# Substitutions in an antibody Fv against phthalate dioxygenase reductase

The target was the 2Fe-2S ferredoxin-type domain of phthalate dioxygenase reductase from *Burkholderia cepacia*. The site consisted mainly of strands and loops, including an exposed strand edge.

Target sequence: FTVRLSRSGTSFEIPANRSILEVLRDANVRVPSSCESGTCGSCKTALCSGEADHRDMVLRDDEKGTQIMVCVSRAKSAELVLDL

Starting Fv: VH: QVQLVESGGGVVRPGRSLRLSCAASGFTFSDYSMNWVRQAPGKGLEWVAYILSDGNLKYYRDSVKGRFTISRDDSKNTLYLQMNSLRTEDTAVYYCAREDKIKIRPRLSLYVLGVWGLGTTVTVSS VL: DIVMTQSPLSLSVTPGEPASISCRSSQSLLAGTGLNYLDWYLQKPGHSPQLLIYLASYRYSGVPDRFSGSGSGTEYTLKISRVEAEDVGVYYCMQRMDWPLTFGQGTKLEIK

This is the structural model for those sequences.
């Protein structure tokens, strides 16, 4: 799937074997994260568009429409748009 | 034959409304994010508004926020700019611009304003 | 907002001679990716704008190789190695580092 960064006007392909966070870090995109396990909330990122496949253990149901844990979660849609 | 054609410009008094249209052809409109950019007479370019391809994200310049609304109708291949509470400083030629994707590196792409319309003129005067 | 400042605002050039246009930003346009988020546009008389250069130094499709861009951070330059009559118009730099997108004031290029 593809992740678009709404602030920078760039996009990245996310392969099946890598997390969103890993791809962004390799490109030197600043993303807050301390745990990378989806349990602490430090990789929580605003989701502007697209349908996430939530695999975290921290987001409430009322957050899942507008937030994603980029360290563990993936996409159900072809593209996600993040507020980065 | 990728083409963008703006319409709906005209002469109106301050405080009135206009709706601009941008008719797209020669490409799959729903795949592309769109912008409005304006140019006052004898002045430079000024970005106005942005809409994501699925319509779920919009940005506006501060001077038009709350007065202008960008929208799209993918079934009609048309971009819109609803301009309410018009002011004399809104007088300009209005261009629509399509965002084009350019591959920069493996797995990294950039979006640029690669395709521009012909422009439509809006004049706000007493 | 990121302020873009162009210099000169007007330029008169003899055909075949070089031209140089500067653009300065109020903030760095160099991202962590190593990319400089600065684009150049040309608006020919009576026409809509057209993209010339993206990411400070990459020529857009169909742009002649006499156009080149350079710079990093807060200072950028567009050069035309040999000006031709078809190069007449107004040149704009634009930043895409942050919203709102902002343009420089424009540099009008004329032929002597």
């Amino acid at each position: 799937f593809t992740v678009r960064l709404s602030r920078s006007g760039t996009s990245f392909e996310i392969p099946a074997n890598r997390s969103i966070l890993e791809v962004l870090r390799d490109a030197n995109v600043r993303v807050p994260s301390s745990c990378e396990s989806g349990t602490c909330g430090s990789c929580k990122t605003a989701l502007c568009s697209g349908e996430a496949d939530h695999r975290d253990m921290v987001l409430r149901d009322d957050e899942k429409g507008t937030q994603i844990m980029v360290c563990v979660s993936r996409a159900k849609s072809a593209e996600l748009v993040l507020d980065l | 034959q990728v083409q963008l054609v703006e319409s709906g410009g005209g002469v109106v008094r301050p405080g009135r409304s206009l709706r601009l249209s941008c008719a797209a052809s020669g490409f799959t409109f729903s795949d592309y994010s769109m912008n409005w950019v304006r140019q006052a007479p004898g002045k430079g370019l000024e970005w106005v508004a942005y809409i994501l391809s699925d319509g779920n994200l919009k940005y506006y310049r501060d001077s038009v926020k709350g007065r202008f609304t960008i929208s799209r109708d993918d079934s009609k291949n048309t971009l819109y700019l609803q301009m309410n509470s018009l002011r004399t400083e809104d007088t300009a030629v209005y261009y629509c611009a399509r965002e084009d994707k350019i591959k920069i590196r493996p797995r990294l792409s950039l979006y640029v304003l690669g395709v521009w319309g012909l422009g439509t003129t809006v004049t706000v005067s007493s | 907002d990121i302020v873009m400042t162009q210099s000169p605002l007007s330029l008169s050039v003899t055909p075949g001679e070089p031209a140089s246009i500067s653009c300065r930003s109020s903030q760095s346009l160099l991202a962590g990716t190593g990319l400089n988020y600065l684009d150049w546009y040309l608006q020919k008389p009576g026409h809509s704008p057209q993209l010339l250069i993206y990411l400070a130094s990459y020529r857009y499709s169909g742009v002649p190789d006499r156009f080149s861009g350079s710079g990093s951070g807060t200072e950028y330059t567009l050069k035309i190695s040999r000006v031709e009559a078809e190069d007449v118009g107004v040149y704009y730099c634009m930043q895409r580092m942050d919203w709102p997108l902002t343009f420089g004031q424009g540099t009008k290029l004329e032929i002597k």

Binder residues are marked HC (heavy chain) or LC (light chain) and numbered sequentially along each chain; unmarked residues belong to the target. All structures and binding changes were computed, not measured.

Initially, CDR-H3 paired with the target backbone at Gly9, Ser11 and Glu13, while HC Tyr50, HC Leu52, HC Glu99 and HC Tyr111 surrounded target Arg4. Each mutant was compared with the parent sequence, meaning the best design at that point.

## HC K101N

HC K101N scored slightly below the parent sequence. Both lysine and asparagine only grazed Ser11 from this CDR-H3 position, but HC Leu108 lost its packing against Thr10, suggesting a small, indirect effect on the loop.

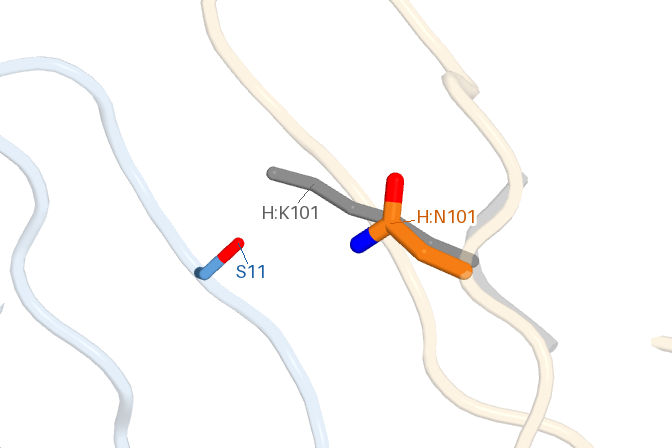
HC K101N near target Ser11, with the old side chain gray, the new one orange and target residues blue. In every panel, a dashed line is a polar contact in that particular model; a bond that most other predictions lack is treated as absent in the text.

## HC L108I and L110Q

Predicted affinity was essentially unchanged by HC L108I with L110Q. In CDR-H3, isoleucine kept the contact with Phe12 but not Thr10, which the glutamine now hydrogen-bonded. Other gains, including a salt bridge from HC Arg107 to Glu13, may have offset losses such as the backbone bond from HC Tyr111 to Gly9.

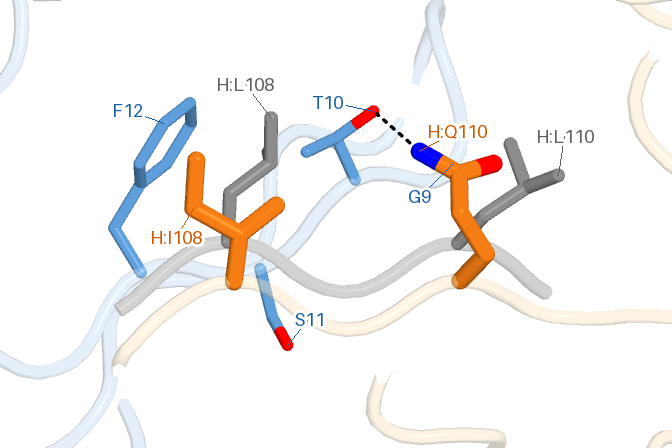
HC L108I and L110Q beside target Gly9 through Phe12.

## HC L108I

Alone, HC L108I also scored level with the parent sequence. Isoleucine still lay against Phe12, and losing both the Thr10 packing and the bond from HC Tyr59 to Ser6 carried no evident cost.

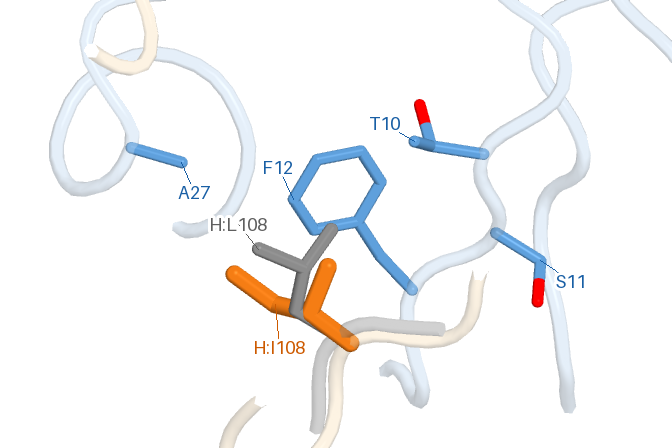
HC L108I with target Thr10, Ser11, Phe12 and Ala27.

## LC G32Y

LC G32Y was neither favored nor disfavored by the calculation. Where the CDR-L1 glycine had skimmed Ala27 and Asn28, tyrosine hydrogen-bonded to Ser8 and Thr10 and packed against Ser8, Asn28 and Val29. However, HC Leu57 left Cys48 and HC Tyr111 lost its backbone bond to Gly9, perhaps cancelling the benefit.

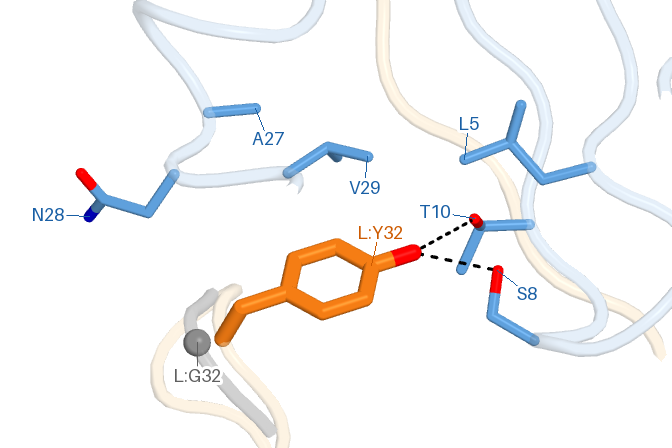
LC G32Y among target Ser8, Thr10, Asn28 and Val29.

## HC S109Q and L110N

Together, HC S109Q and L110N decreased predicted affinity. In CDR-H3, the serine had paired with the Ser11 backbone, and the leucine had sat loosely by Gly9 and Thr10. The mutant could not be placed reliably, so its contacts offered no explanation.

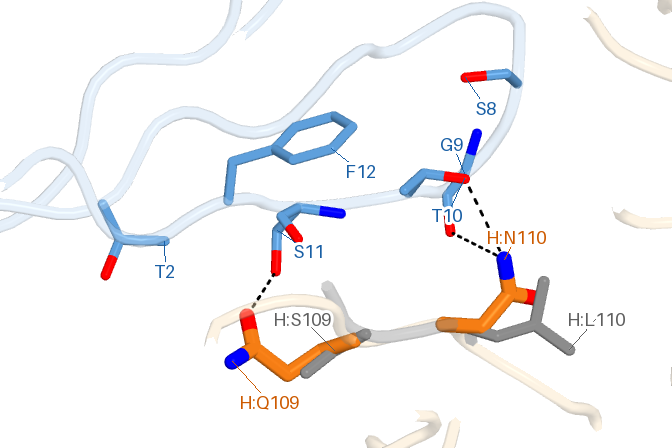
HC S109Q and L110N with target Thr2 and Ser8 through Phe12.

## LC W99V

LC W99V scored about the same as the parent sequence. The CDR-L3 tryptophan had donated a hydrogen bond to the Ser6 backbone; valine, lacking that donor, rested against Arg7. New interactions from HC Tyr59 to Asp83 and HC Arg107 to Glu13 may have compensated.

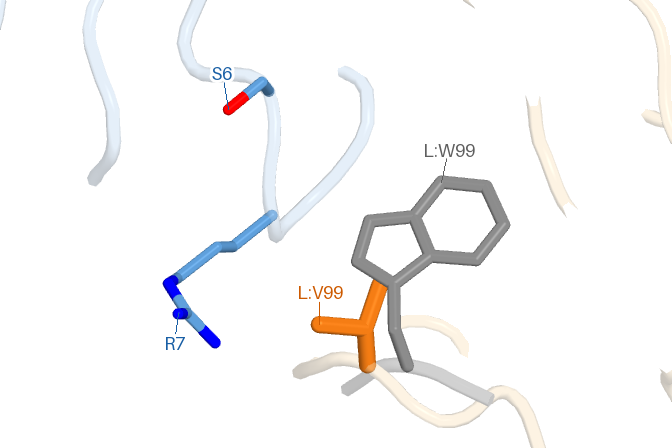
LC W99V beside target Ser6 and Arg7.

## LC R96S

LC R96S was strongly disfavored by the calculation. This CDR-L3 arginine had only brushed Arg7, Ser8 and Gly9, yet with serine the model found no dependable binding orientation. Its length or charge may have supported the surrounding loops.

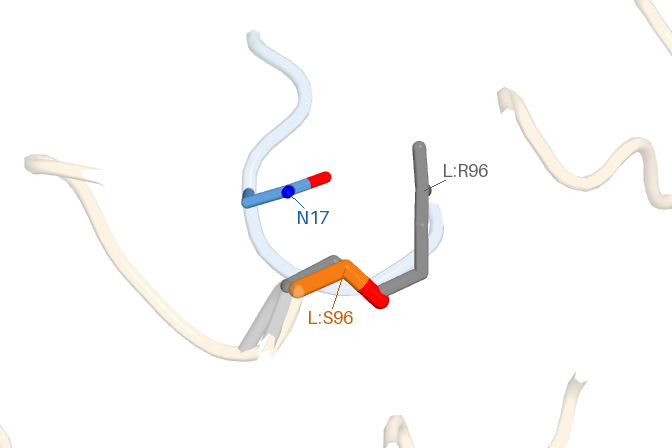
LC R96S with target Asn17, the old binder superimposed on the new pose.

## HC S53Y

With HC S53Y, predicted affinity increased, and this mutant became the parent sequence. The CDR-H2 serine had made no consistent target contact, whereas tyrosine packed against Glu79 and hydrogen-bonded to it. The longer side chain probably helped by carrying a hydroxyl within reach of the acid.

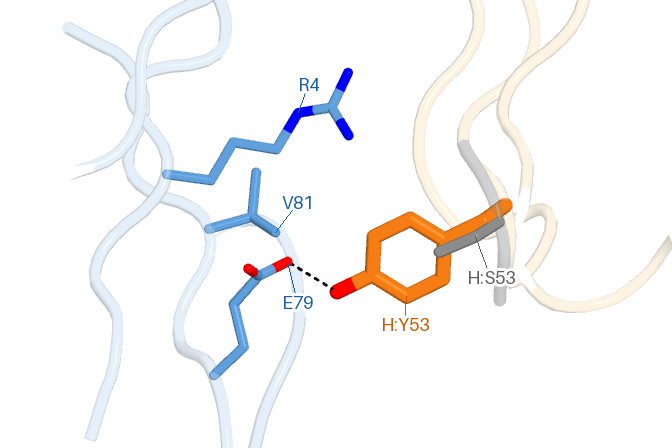
HC S53Y with target Arg4, Glu79 and Val81.

## HC N56R and LC R96K

The combination of HC N56R and LC R96K scored above the parent sequence, and both were kept. Each position remained in marginal contact, the former near Cys48 and Ser49 from CDR-H2, the latter near Ser8. Elsewhere, hydrogen bonds formed from the LC Gly32 backbone to Asn28 and from LC Tyr37 to Thr10, while HC Leu57 and HC Tyr111 lost contacts. The gain may have been indirect, and neither substitution could be credited alone.

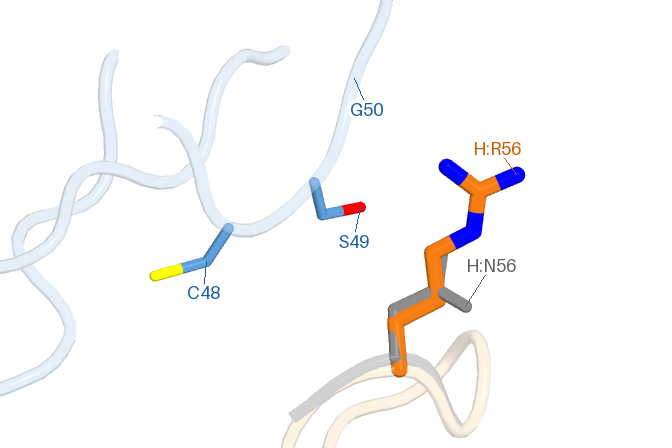
HC N56R near target Cys48, Ser49 and Gly50.

## HC D54R

HC D54R sharply decreased predicted affinity. The CDR-H2 aspartate had hydrogen-bonded to Ser49, but arginine found no lasting partner, and contacts shifted elsewhere. A short acceptor apparently suited this spot much better than a long cation.

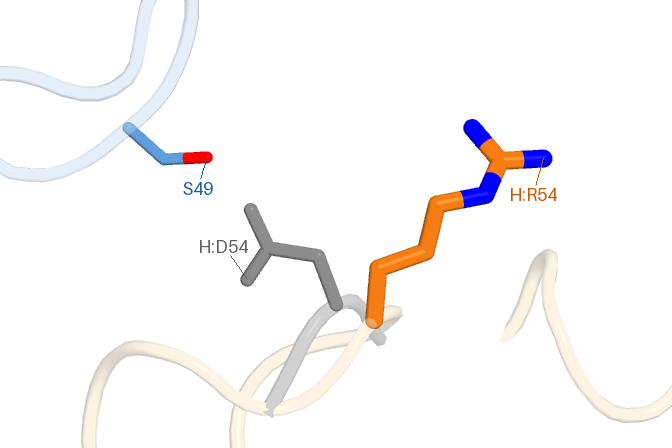
HC D54R with target Ser49.

## HC R107Y

HC R107Y made no appreciable difference to the prediction. Tyrosine preserved the backbone bond and packing with Glu13 while giving up Pro15, suggesting that this CDR-H3 position contributed largely through its main chain.

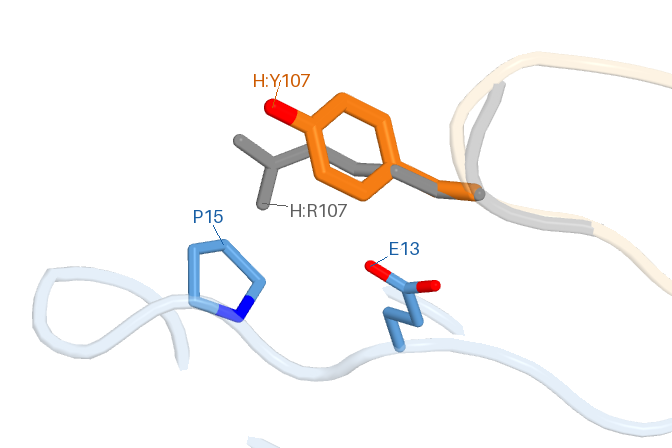
HC R107Y beside target Glu13 and Pro15.

## LC M97F

LC M97F was slightly favored by the calculation and was carried forward. In CDR-L3, methionine had made glancing contact with Arg7, and phenylalanine did likewise with Arg7 and Ser8. The contacts did not explain the small gain.

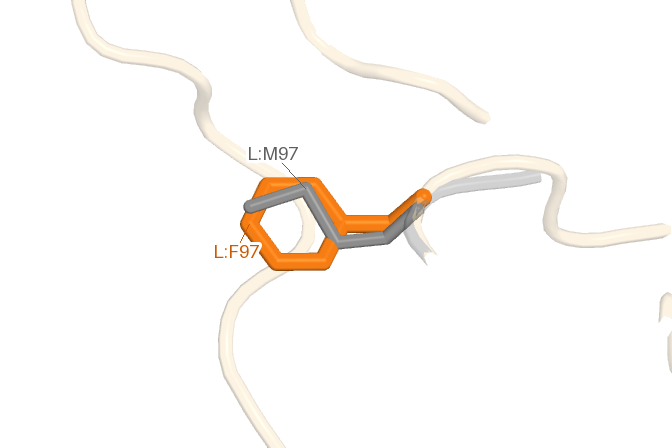
LC M97F, with no target residue close enough to draw.

## HC Y50E and LC G32H

The mutant carrying HC Y50E and LC G32H scored far below the parent sequence. The CDR-H2 tyrosine had hydrogen-bonded to Arg4, and the CDR-L1 glycine backbone to Asn28, but the new complex was too uncertain to interpret. Replacing an aromatic ring with a second acid near Arg4 may have been costly, although neither substitution was tested alone.

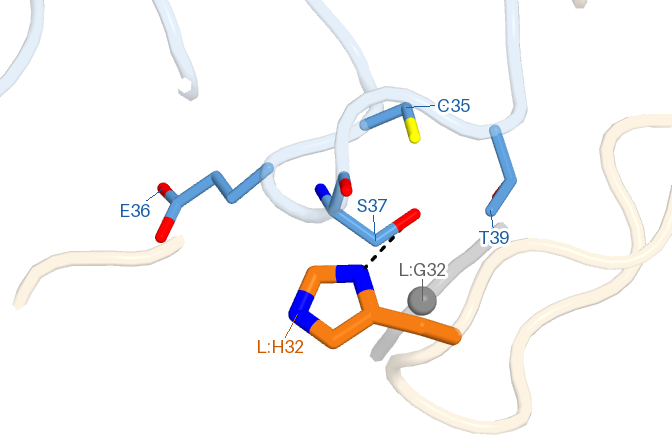
LC G32H with target Cys35, Glu36, Ser37 and Thr39, the old binder superimposed on the new pose.

## HC S109Q

On its own, HC S109Q scored below the parent sequence. Glutamine retained the backbone bond to Ser11 and even added packing there, so the contacts did not account for the loss. Since the earlier mutant containing it also fared worse, a small side chain may fit this strand pairing better.

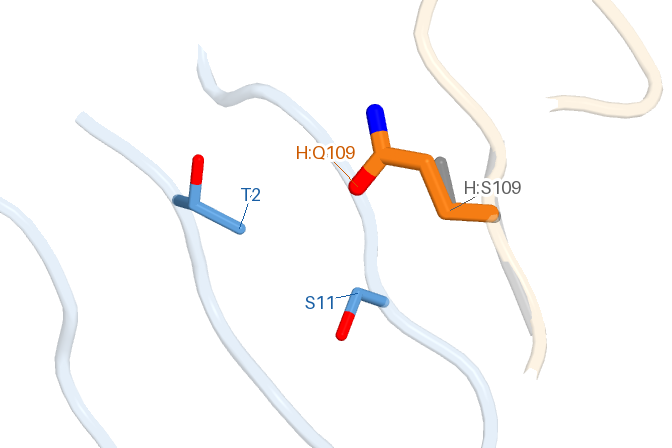
HC S109Q with target Thr2 and Ser11.

## HC Y53D

After HC Y53D, predicted affinity decreased steeply. The CDR-H2 tyrosine's hydrogen bond and packing with Glu79 were gone, and aspartate placed a negative charge close to that carboxylate. Repulsion probably compounded the lost contacts.

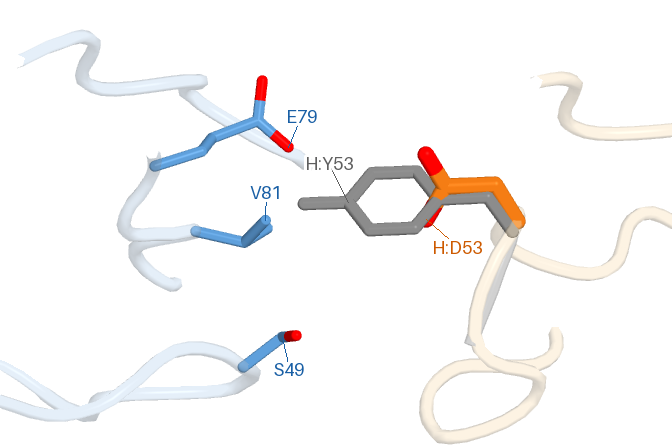
HC Y53D with target Ser49, Glu79 and Val81.

## LC T33M and W99E

LC T33M with W99E was heavily disfavored by the calculation. In CDR-L1, methionine packed against Ala27, which threonine had only grazed. In CDR-L3, glutamate traded the tryptophan's Ser6 bond and Arg7 packing for a salt bridge to Arg7. Although HC Ser33 and HC Tyr53 gained contacts with Arg4, the bonds from HC Tyr50 to Arg4 and LC Gly32 to Asn28 disappeared. This rearrangement may have outweighed the new interactions, but it could not be assigned to either substitution.

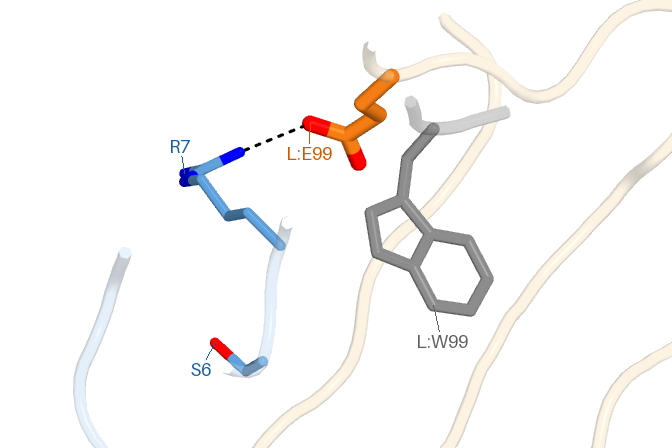
LC W99E beside target Ser6 and Arg7.

## The final sequence and what the predictions favored

The best design combined HC S53Y and N56R with LC R96K and M97F, and it scored far above the starting Fv, with a confidently predicted interface.

Final Fv: VH: QVQLVESGGGVVRPGRSLRLSCAASGFTFSDYSMNWVRQAPGKGLEWVAYILYDGRLKYYRDSVKGRFTISRDDSKNTLYLQMNSLRTEDTAVYYCAREDKIKIRPRLSLYVLGVWGLGTTVTVSS VL: DIVMTQSPLSLSVTPGEPASISCRSSQSLLAGTGLNYLDWYLQKPGHSPQLLIYLASYRYSGVPDRFSGSGSGTEYTLKISRVEAEDVGVYYCMQKFDWPLTFGQGTKLEIK

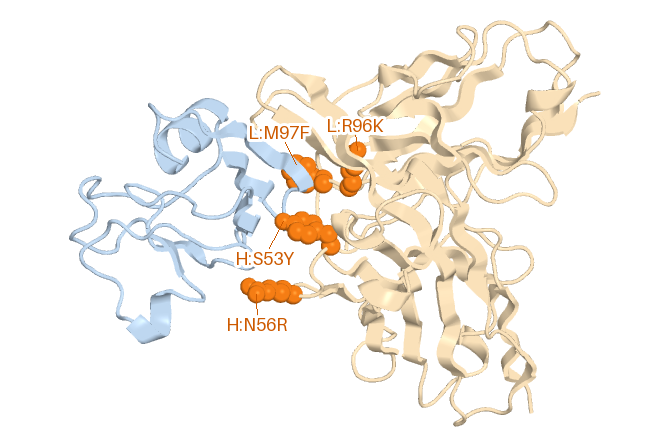
The whole final complex, with the target pale blue, the binder pale orange and side chains that differ from the start as orange spheres.

The predictions favored a binder that laid CDR-H3 along the target's strand edge, with backbone bonds from HC Arg107 to Glu13 and HC Ser109 to Ser11. HC 107 tolerated tyrosine and HC 108 accepted leucine or isoleucine against Phe12, but HC 109 did better with serine than glutamine. Target Arg4 was held by the acid of HC Glu99, the hydroxyl of HC Tyr50 and the ring of HC Tyr111, although none of these was varied alone.

In CDR-H2, the calculation preferred a tyrosine at HC 53 reaching Glu79 and a short acceptor at HC 54 for Ser49. In CDR-L3, it preferred a long, basic side chain at LC 96, despite little direct contact, and tolerated tryptophan or valine at LC 99. The predictions argued against an acid facing Glu79, arginine at HC 54 and serine at LC 96. Glutamate at HC 50 or LC 99 was also suspect, though only on the evidence of double mutants.